Q: The target is a DUF1543 domain-containing protein from an unclassified Rickettsia, possibly just one domain of it: MKFFENQNNNKPKLFIFYLGGKIEKCNIEIHDVIFVVGQTDIEIANKIKEKWIGSIKSLHIDSWFMIENVDGFEIEVNQDKIKSTSNNLFLLI

The starting binder is a nanobody, numbered sequentially along its chain: DVQLQESGGGSVQAGGSLTLSCTASGLTSNIDPMGWYRQAPGKERELIATILSNGRPHYKDSVQGRFIITRDNTGDNTKSTVTLQMNRLKPEDTAVYYCNTLDVLNARSTWGQGTRVTVSS

Modelled complex:
Amino acid sequence: MKFFENQNNNKPKLFIFYLGGKIEKCNIEIHDVIFVVGQTDIEIANKIKEKWIGSIKSLHIDSWFMIENVDGFEIEVNQDKIKSTSNNLFLLI
Amino acid sequence: DVQLQESGGGSVQAGGSLTLSCTASGLTSNIDPMGWYRQAPGKERELIATILSNGRPHYKDSVQGRFIITRDNTGDNTKSTVTLQMNRLKPEDTAVYYCNTLDVLNARSTWGQGTRVTVSS
Repeated sequence: MKFFENQNNNKPKLFIFYLGGKIEKCNIEIHDVIFVVGQTDIEIANKIKEKWIGSIKSLHIDSWFMIENVDGFEIEVNQDKIKSTSNNLFLLI
Repeated sequence: DVQLQESGGGSVQAGGSLTLSCTASGLTSNIDPMGWYRQAPGKERELIATILSNGRPHYKDSVQGRFIITRDNTGDNTKSTVTLQMNRLKPEDTAVYYCNTLDVLNARSTWGQGTRVTVSS
């Protein structure tokens, strides 16, 4: 089942999510942009919750986009994980 | 428990129109994405349109320009109504259409029982 990805192959995909909601004890709405790598809606939903800095009850998705191409270059997720001393994701064309 | 009820299915000739409706109840809140899927005989279930709580839609290319998804979150936040206006229907649109919501908070999804659409040539 895929809300964020309409065609499943065996590869994880890179997504951008524009999130909105509130921080506890704060009366204004905040927004954040996060990057998520995932294959399934459930995996992606769990990563969104992990990365959201506000109240979970107020969390909502304002927009999202799957990144497959940038400036005419195809973007793929490298399946080899980078060691934990860096949290950088390297996109190879 | 979240419950989804689809309606509006039926038979129509090619070139015709149908409007499907999905009423969601028992939502924790009405902020989760909702969408329409379809399954033709012998095929896998495919996503055709989604809509975010703010009304932002997304369409599969094969229905873009022909189908319009809209969402009404009026009333209390445990209910939502999503509609799919299907225009210029083709025989290949024949399928069972399912409403779905992704509960992001609990990382699970809920499905309706489906409504059948038949498009004859």

A: All structures and binding effects discussed here are computed, not measured.

Q: The first mutant is Leu102→Lys, in the binder's CDR3. The leucine lies against the target's Phe3, Phe4 and Asp41. How does it fare?

A: It ranks worse than the starting design and is dropped. The prediction cannot place it reliably on the target. Lysine might pair with Asp41, but its charge probably suits the two phenylalanines less well than leucine does.

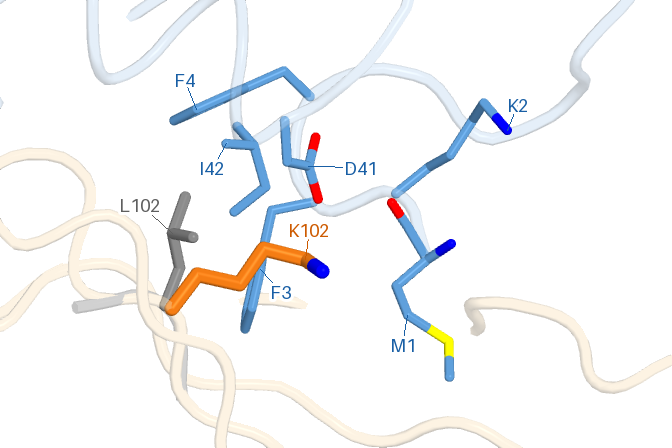
Leu102→Lys laid onto the earlier pose near target Phe3, Phe4 and Asp41, with the old side chain gray, the new one orange and target residues blue. Throughout, dashed lines are the polar contacts of just the one model drawn; the text goes by what most predictions agree on, which may be fewer bonds.

Q: What about Arg56→Asn in CDR2? The arginine hydrogen-bonds to the backbone of target Asp62 and rests against Ser63.

A: It scores level with the starting design, which stays. Asparagine keeps the backbone bond and loses the Ser63 contact, while binder Ile31 picks up target Leu59. Arginine's length and charge seem dispensable here.

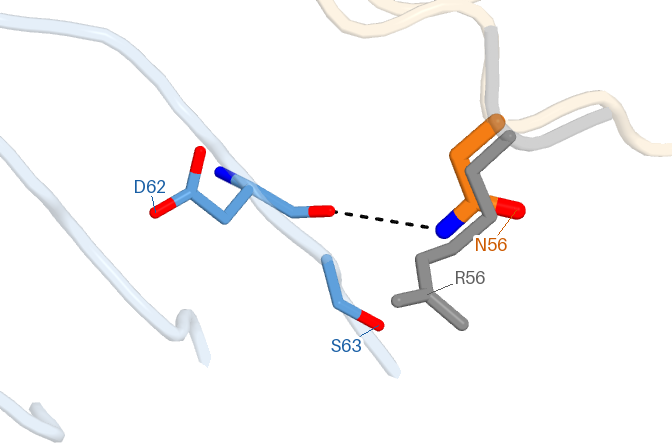
Arg56→Asn beside target Asp62 and Ser63.

Q: In CDR1, Pro33 touches the target's Phe3. What does Pro33→Ile do?

A: Computed binding goes up, making this the best design so far. Ile33 meets target Ile61 instead, and binder Thr50 gains contact with Trp64, although binder Tyr37 loses its hydrogen bond to the Lys2 backbone. A larger, branched hydrocarbon side chain may reach this nonpolar patch better than proline's ring.

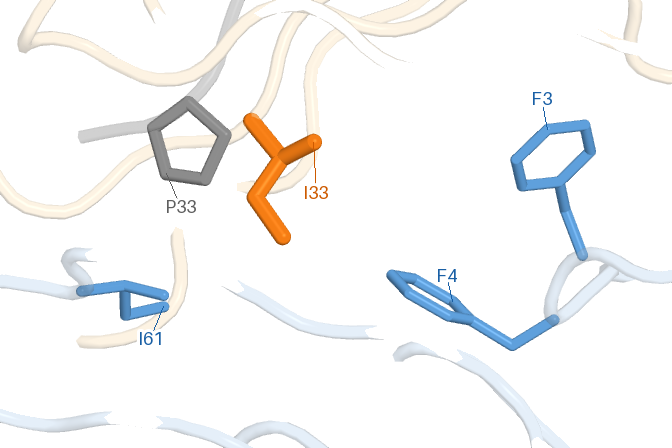
Pro33→Ile with target Phe3, Phe4 and Ile61.

Q: Building on Ile33, the next mutant combines Arg56→Asn with Leu102→Pro. Arg56 still meets the target's Asp62 backbone and Ser63, and Leu102 touches Phe4 and Asp41. What happens?

A: It ranks far worse, and neither substitution is kept. No dependable binding arrangement emerges. Since Asn56 made little difference earlier, suspicion falls on proline, which offers less nonpolar surface and constrains the backbone, but it is not tested alone.

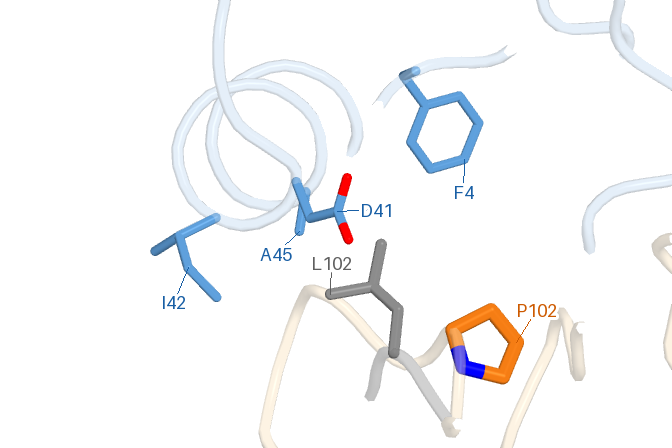
Leu102→Pro laid onto the earlier pose near target Phe4, Asp41, Ile42 and Ala45.

Q: And Val104→Gln? This CDR3 valine sits against Ala45 and Ile48 in a target helix.

A: The mutant scores far below the best design so far, and its position on the target is uncertain. Both of valine's partners are nonpolar, so a longer side chain ending in an amide would probably find nothing there to hydrogen-bond with.

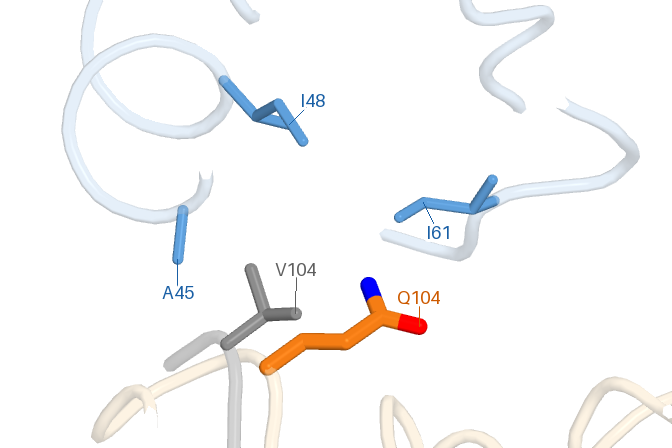
Val104→Gln near target Ala45, Ile48 and Ile61.

Q: Leu52 in CDR2 lies along a target strand, touching Ile61, Asp62, Ser63 and Trp64. How does Leu52→Glu compare?

A: Computed binding goes down sharply, so leucine stays. The complex can no longer be modelled with confidence. Glutamate would bring a negative charge close to Asp62 and remove a nonpolar partner for Ile61 and Trp64, and either could be costly.

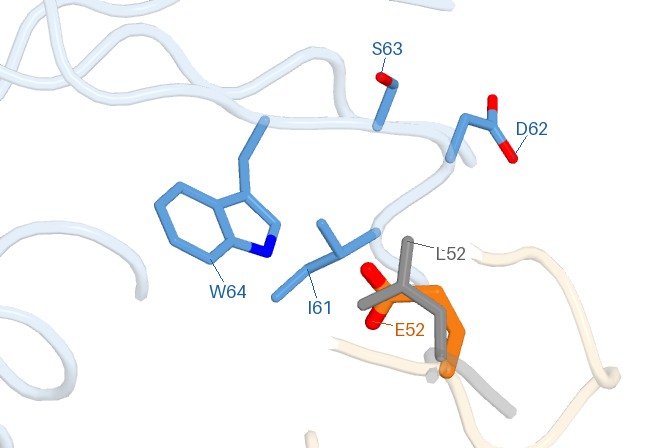
Leu52→Glu beside target Ile61, Asp62, Ser63 and Trp64.

Q: Back in CDR1, Ile33 is in contact with target Ile61. What comes of Ile33→Asn?

A: It ranks far worse than the isoleucine version, with no trustworthy placement on the target. Asparagine is not much smaller but is polar, which suggests that this spot needs hydrophobic character.

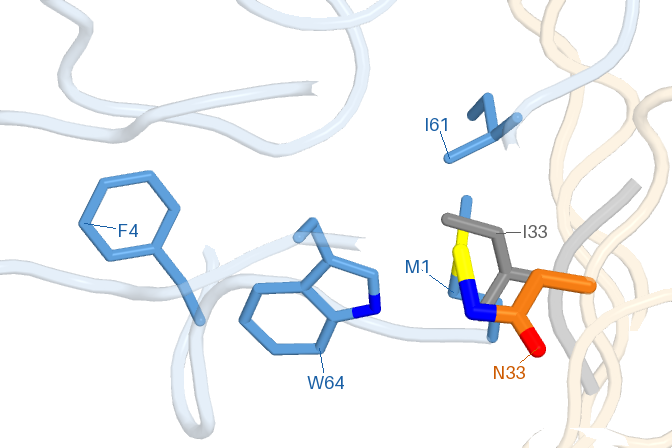
Ile33→Asn near target Met1, Phe4, Ile61 and Trp64.

Q: Next is Leu102→Trp, replacing the leucine that touches target Phe4 and Asp41. Where does it land?

A: It scores above the Ile33 design and becomes the best design so far, carrying both Ile33 and Trp102. The binder shifts, and tryptophan lies against Asp41 and Ile44 of the target helix. Binder Ile33 loses Ile61, and binder His58 loses a hydrogen bond to the Trp64 backbone. The broad indole ring may cover enough of the helix to outweigh those losses.

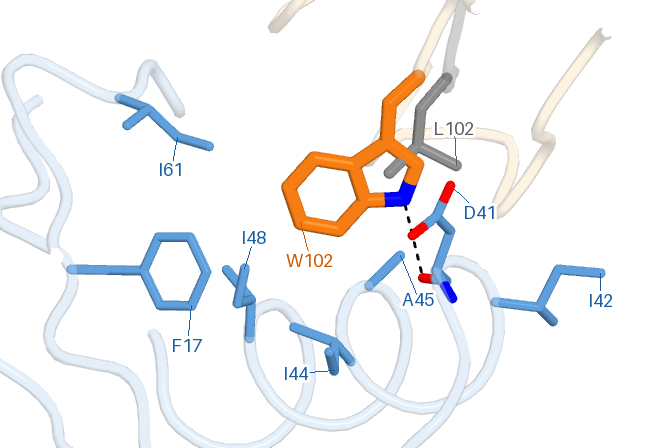
Leu102→Trp among target residues including Asp41, Ile42, Ile44 and Ala45.

Q: In that design, Val104 touches the target's Ile61. What is the effect of Val104→Trp?

A: Computed binding goes down a long way, and valine is retained. Tryptophan reaches Ala45, Ile48, Leu59 and Ile61, but the nanobody adopts a different pose. The ring is plausibly too large for valine's space, so touching more residues need not mean fitting better.

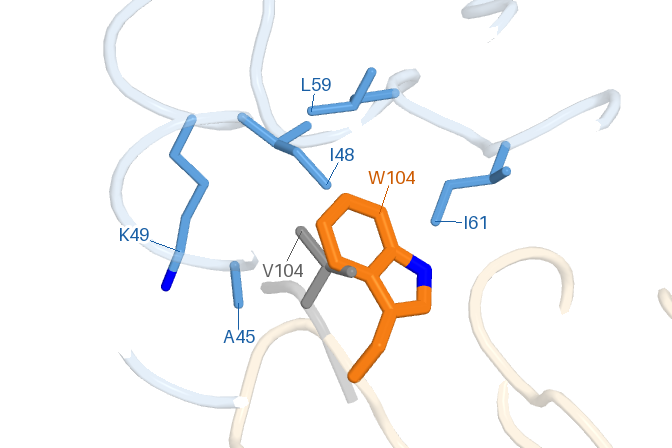
Val104→Trp with target Ala45, Ile48, Lys49, Leu59 and Ile61.

Q: Now take Asn54→Tyr in CDR2 together with Ser109→Ala in CDR3. Asn54 only grazes target Asp62, and Ser109 hydrogen-bonds to Asp41. How does the pair rank?

A: Far worse than the best design so far, so both are discarded. The binder moves, Tyr54 meets target His60, and Ala109 makes only faint contact with Asp41. Losing serine's hydroxyl removes a hydrogen bond, but the bulky tyrosine could also be responsible, and this mutant cannot separate them.

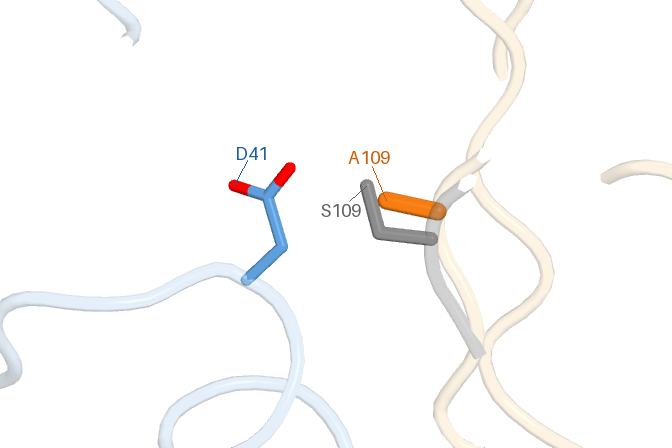
Ser109→Ala beside target Asp41.

Q: Asn30 in CDR1 has no lasting contact with the target. What does Asn30→Gly give?

A: A mutant that scores below the best design so far and is set aside. Glycine makes no stable contact either, so the interface offers no explanation. A more flexible loop is one possibility.

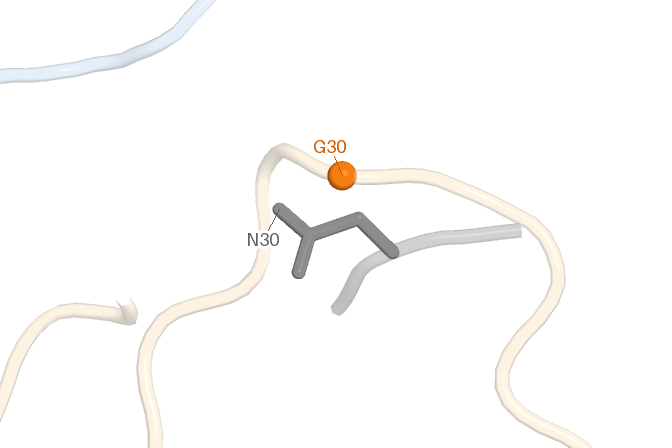
Asn30→Gly, with no target residue close enough to be drawn.

Q: Asn106 in CDR3 also lacks a consistent partner on the target. What about Asn106→Asp?

A: It ranks worse, and asparagine stays. Aspartate finds no regular partner, yet the pose shifts. Binder Ile33, Tyr37 and Asn100 gain contacts with target Phe3, while Thr50 loses Trp64 and Trp102 loses Ile44. The added charge may act indirectly, though the contacts do not show how.

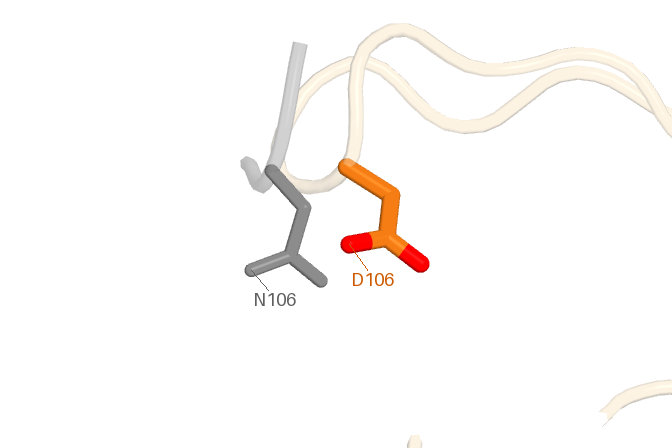
Asn106→Asp, with no target residue near enough to appear.

Q: Leu52 currently rests on the target's Ser63 and Trp64. How does Leu52→Tyr do?

A: Computed binding goes down, so it is not carried forward. Tyrosine spans the strand from Ile61 to Trp64, and the binder shifts. Its Ile33 and Asn100 gain contacts with target Met1, and Asn54 hydrogen-bonds to Asp62. However, Ile33 and Thr50 both lose Trp64, and Trp102 loses Ile44. The larger ring seems to pull its neighbors away from useful nonpolar contacts.

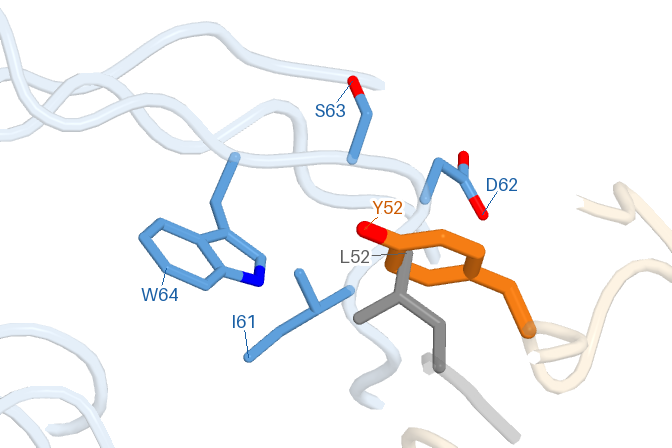
Leu52→Tyr along target Ile61, Asp62, Ser63 and Trp64.

Q: In the best design so far, Ile33 touches target Trp64. What follows from Ile33→Arg?

A: The mutant scores far below that design, and the prediction leaves its binding position unresolved. Arginine can stack against aromatic rings, but its length and charge apparently do not suit this site. Together with asparagine, it points to a preference for a nonpolar side chain.

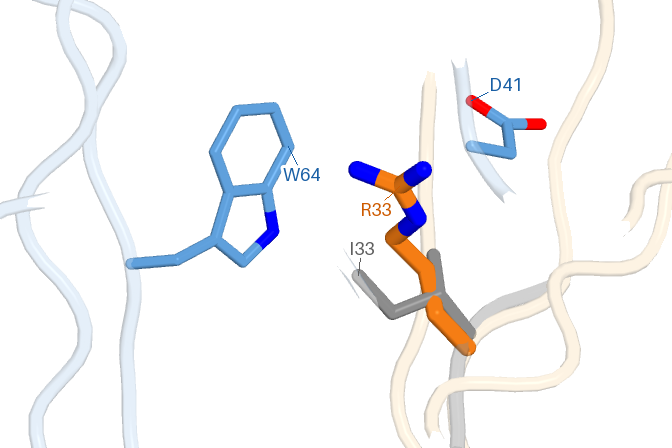
Ile33→Arg laid onto the earlier pose near target Asp41 and Trp64.

Q: The next mutant pairs Ile31→Val in CDR1 with Asn100→Ala in CDR3. Neither original residue stays in contact with the target in the current design. What is the result?

A: It ranks better and takes over as the best design so far, with both substitutions kept. Val31 still has no steady partner, but Ala100 touches target Phe3. Binder Ile33 also meets Phe3, Tyr37 hydrogen-bonds to its backbone, and Ser109 touches Lys2. Replacing an amide with a small methyl group may let Phe3 settle in, though neither substitution is tested alone.

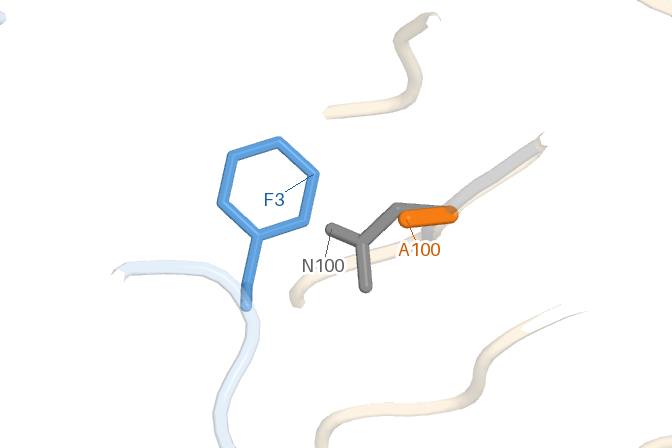
Asn100→Ala beside target Phe3, with the old binder laid onto the new pose.

Q: On that background, what about Arg56→Asn with Val104→Trp? Arg56 bonds to the target's Asp62 backbone, and Val104 touches Phe17 and Ile61.

A: Computed binding goes down steeply, and the pair is rejected. Asn56 keeps the backbone bond and adds one to Ser63, and binder Leu52 gains Ile61 and Asp62. Trp104 lies against Lys49, Leu59 and Ile61. Meanwhile binder Trp102 loses Phe15 and Trp64, and touches Asp41 without its former hydrogen bond. The earlier single substitutions make Trp104 the likelier cause.

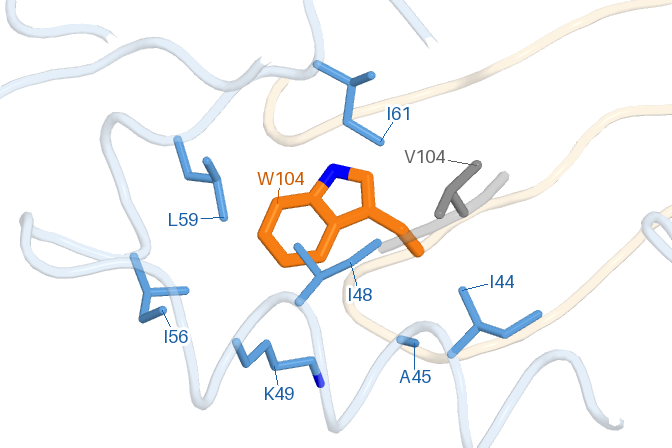
Val104→Trp in the double mutant, near target Ile48, Lys49, Leu59 and Ile61.

Q: And Val104→Trp alone on the same background, again replacing the valine that touches target Phe17 and Ile61?

A: It scores far below the best design so far, so the drop does not require Asn56. Trp104 again meets Lys49, Leu59 and Ile61. Binder Leu52, Arg56 and His58 gain contacts along the target strand, but Trp102 loses Phe15, and both Trp102 and Ile33 lose Trp64. Extra bulk at 104 probably keeps these neighbors from seating properly.

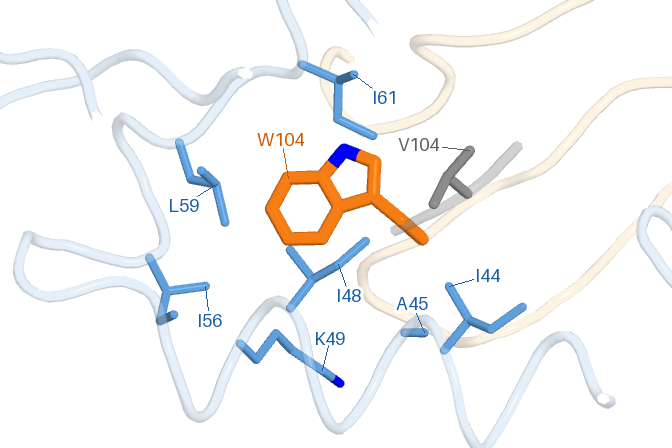
Val104→Trp alone, near target Ile48, Lys49, Leu59 and Ile61.

Q: Which design is best overall?

A: The one carrying Ile31→Val, Pro33→Ile, Asn100→Ala and Leu102→Trp. It ranks far better than the start, and its predicted interface is moderately confident. Its sequence is: DVQLQESGGGSVQAGGSLTLSCTASGLTSNVDIMGWYRQAPGKERELIATILSNGRPHYKDSVQGRFIITRDNTGDNTKSTVTLQMNRLKPEDTAVYYCATWDVLNARSTWGQGTRVTVSS

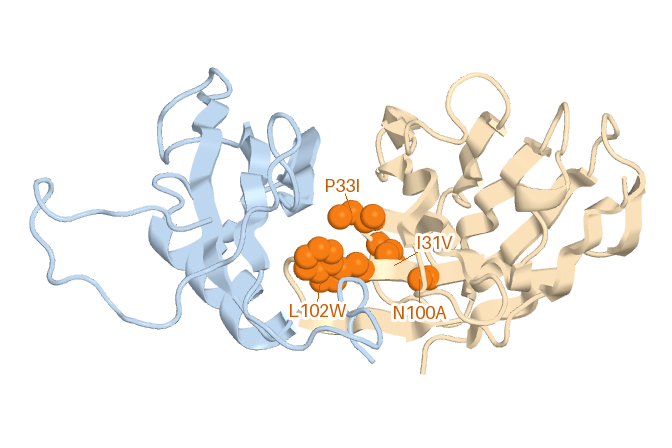
The whole final complex, with the target pale blue, the binder pale orange and the side chains that differ from the start as orange spheres.

Q: What does this target want from a binder?

A: The predictions favor a largely hydrophobic surface around the target's Phe3 and Trp64. Binder Ile33 and Trp102 touch both, helped by Leu47 and Thr50. Position 33 does best with a branched nonpolar side chain. Position 102 does best with a large aromatic one, which also reaches target Phe4, Phe15 and Ile44 and hydrogen-bonds to Asp41. Small Ala100 fits beside Phe3, although it shares its credit with Val31.

Position 104 favors a compact nonpolar residue against target Phe17 and Ile61, and leucine beats both alternatives tried at 52. Modelled hydrogen bonds add support, from binder Tyr37 to the Phe3 backbone, Ser109 to Asp41, and position 56 to the Asp62 backbone, where arginine and asparagine serve about equally.

The predictions argue against asparagine or arginine at 33, glutamate or tyrosine at 52, lysine and probably proline at 102, and glutamine or tryptophan at 104. They also disfavor Tyr54 combined with Ala109, and they favor keeping Asn30 and Asn106 even without direct contacts. Added bulk pays off at 102 but costs at 52 and 104, so size has to be matched to each site.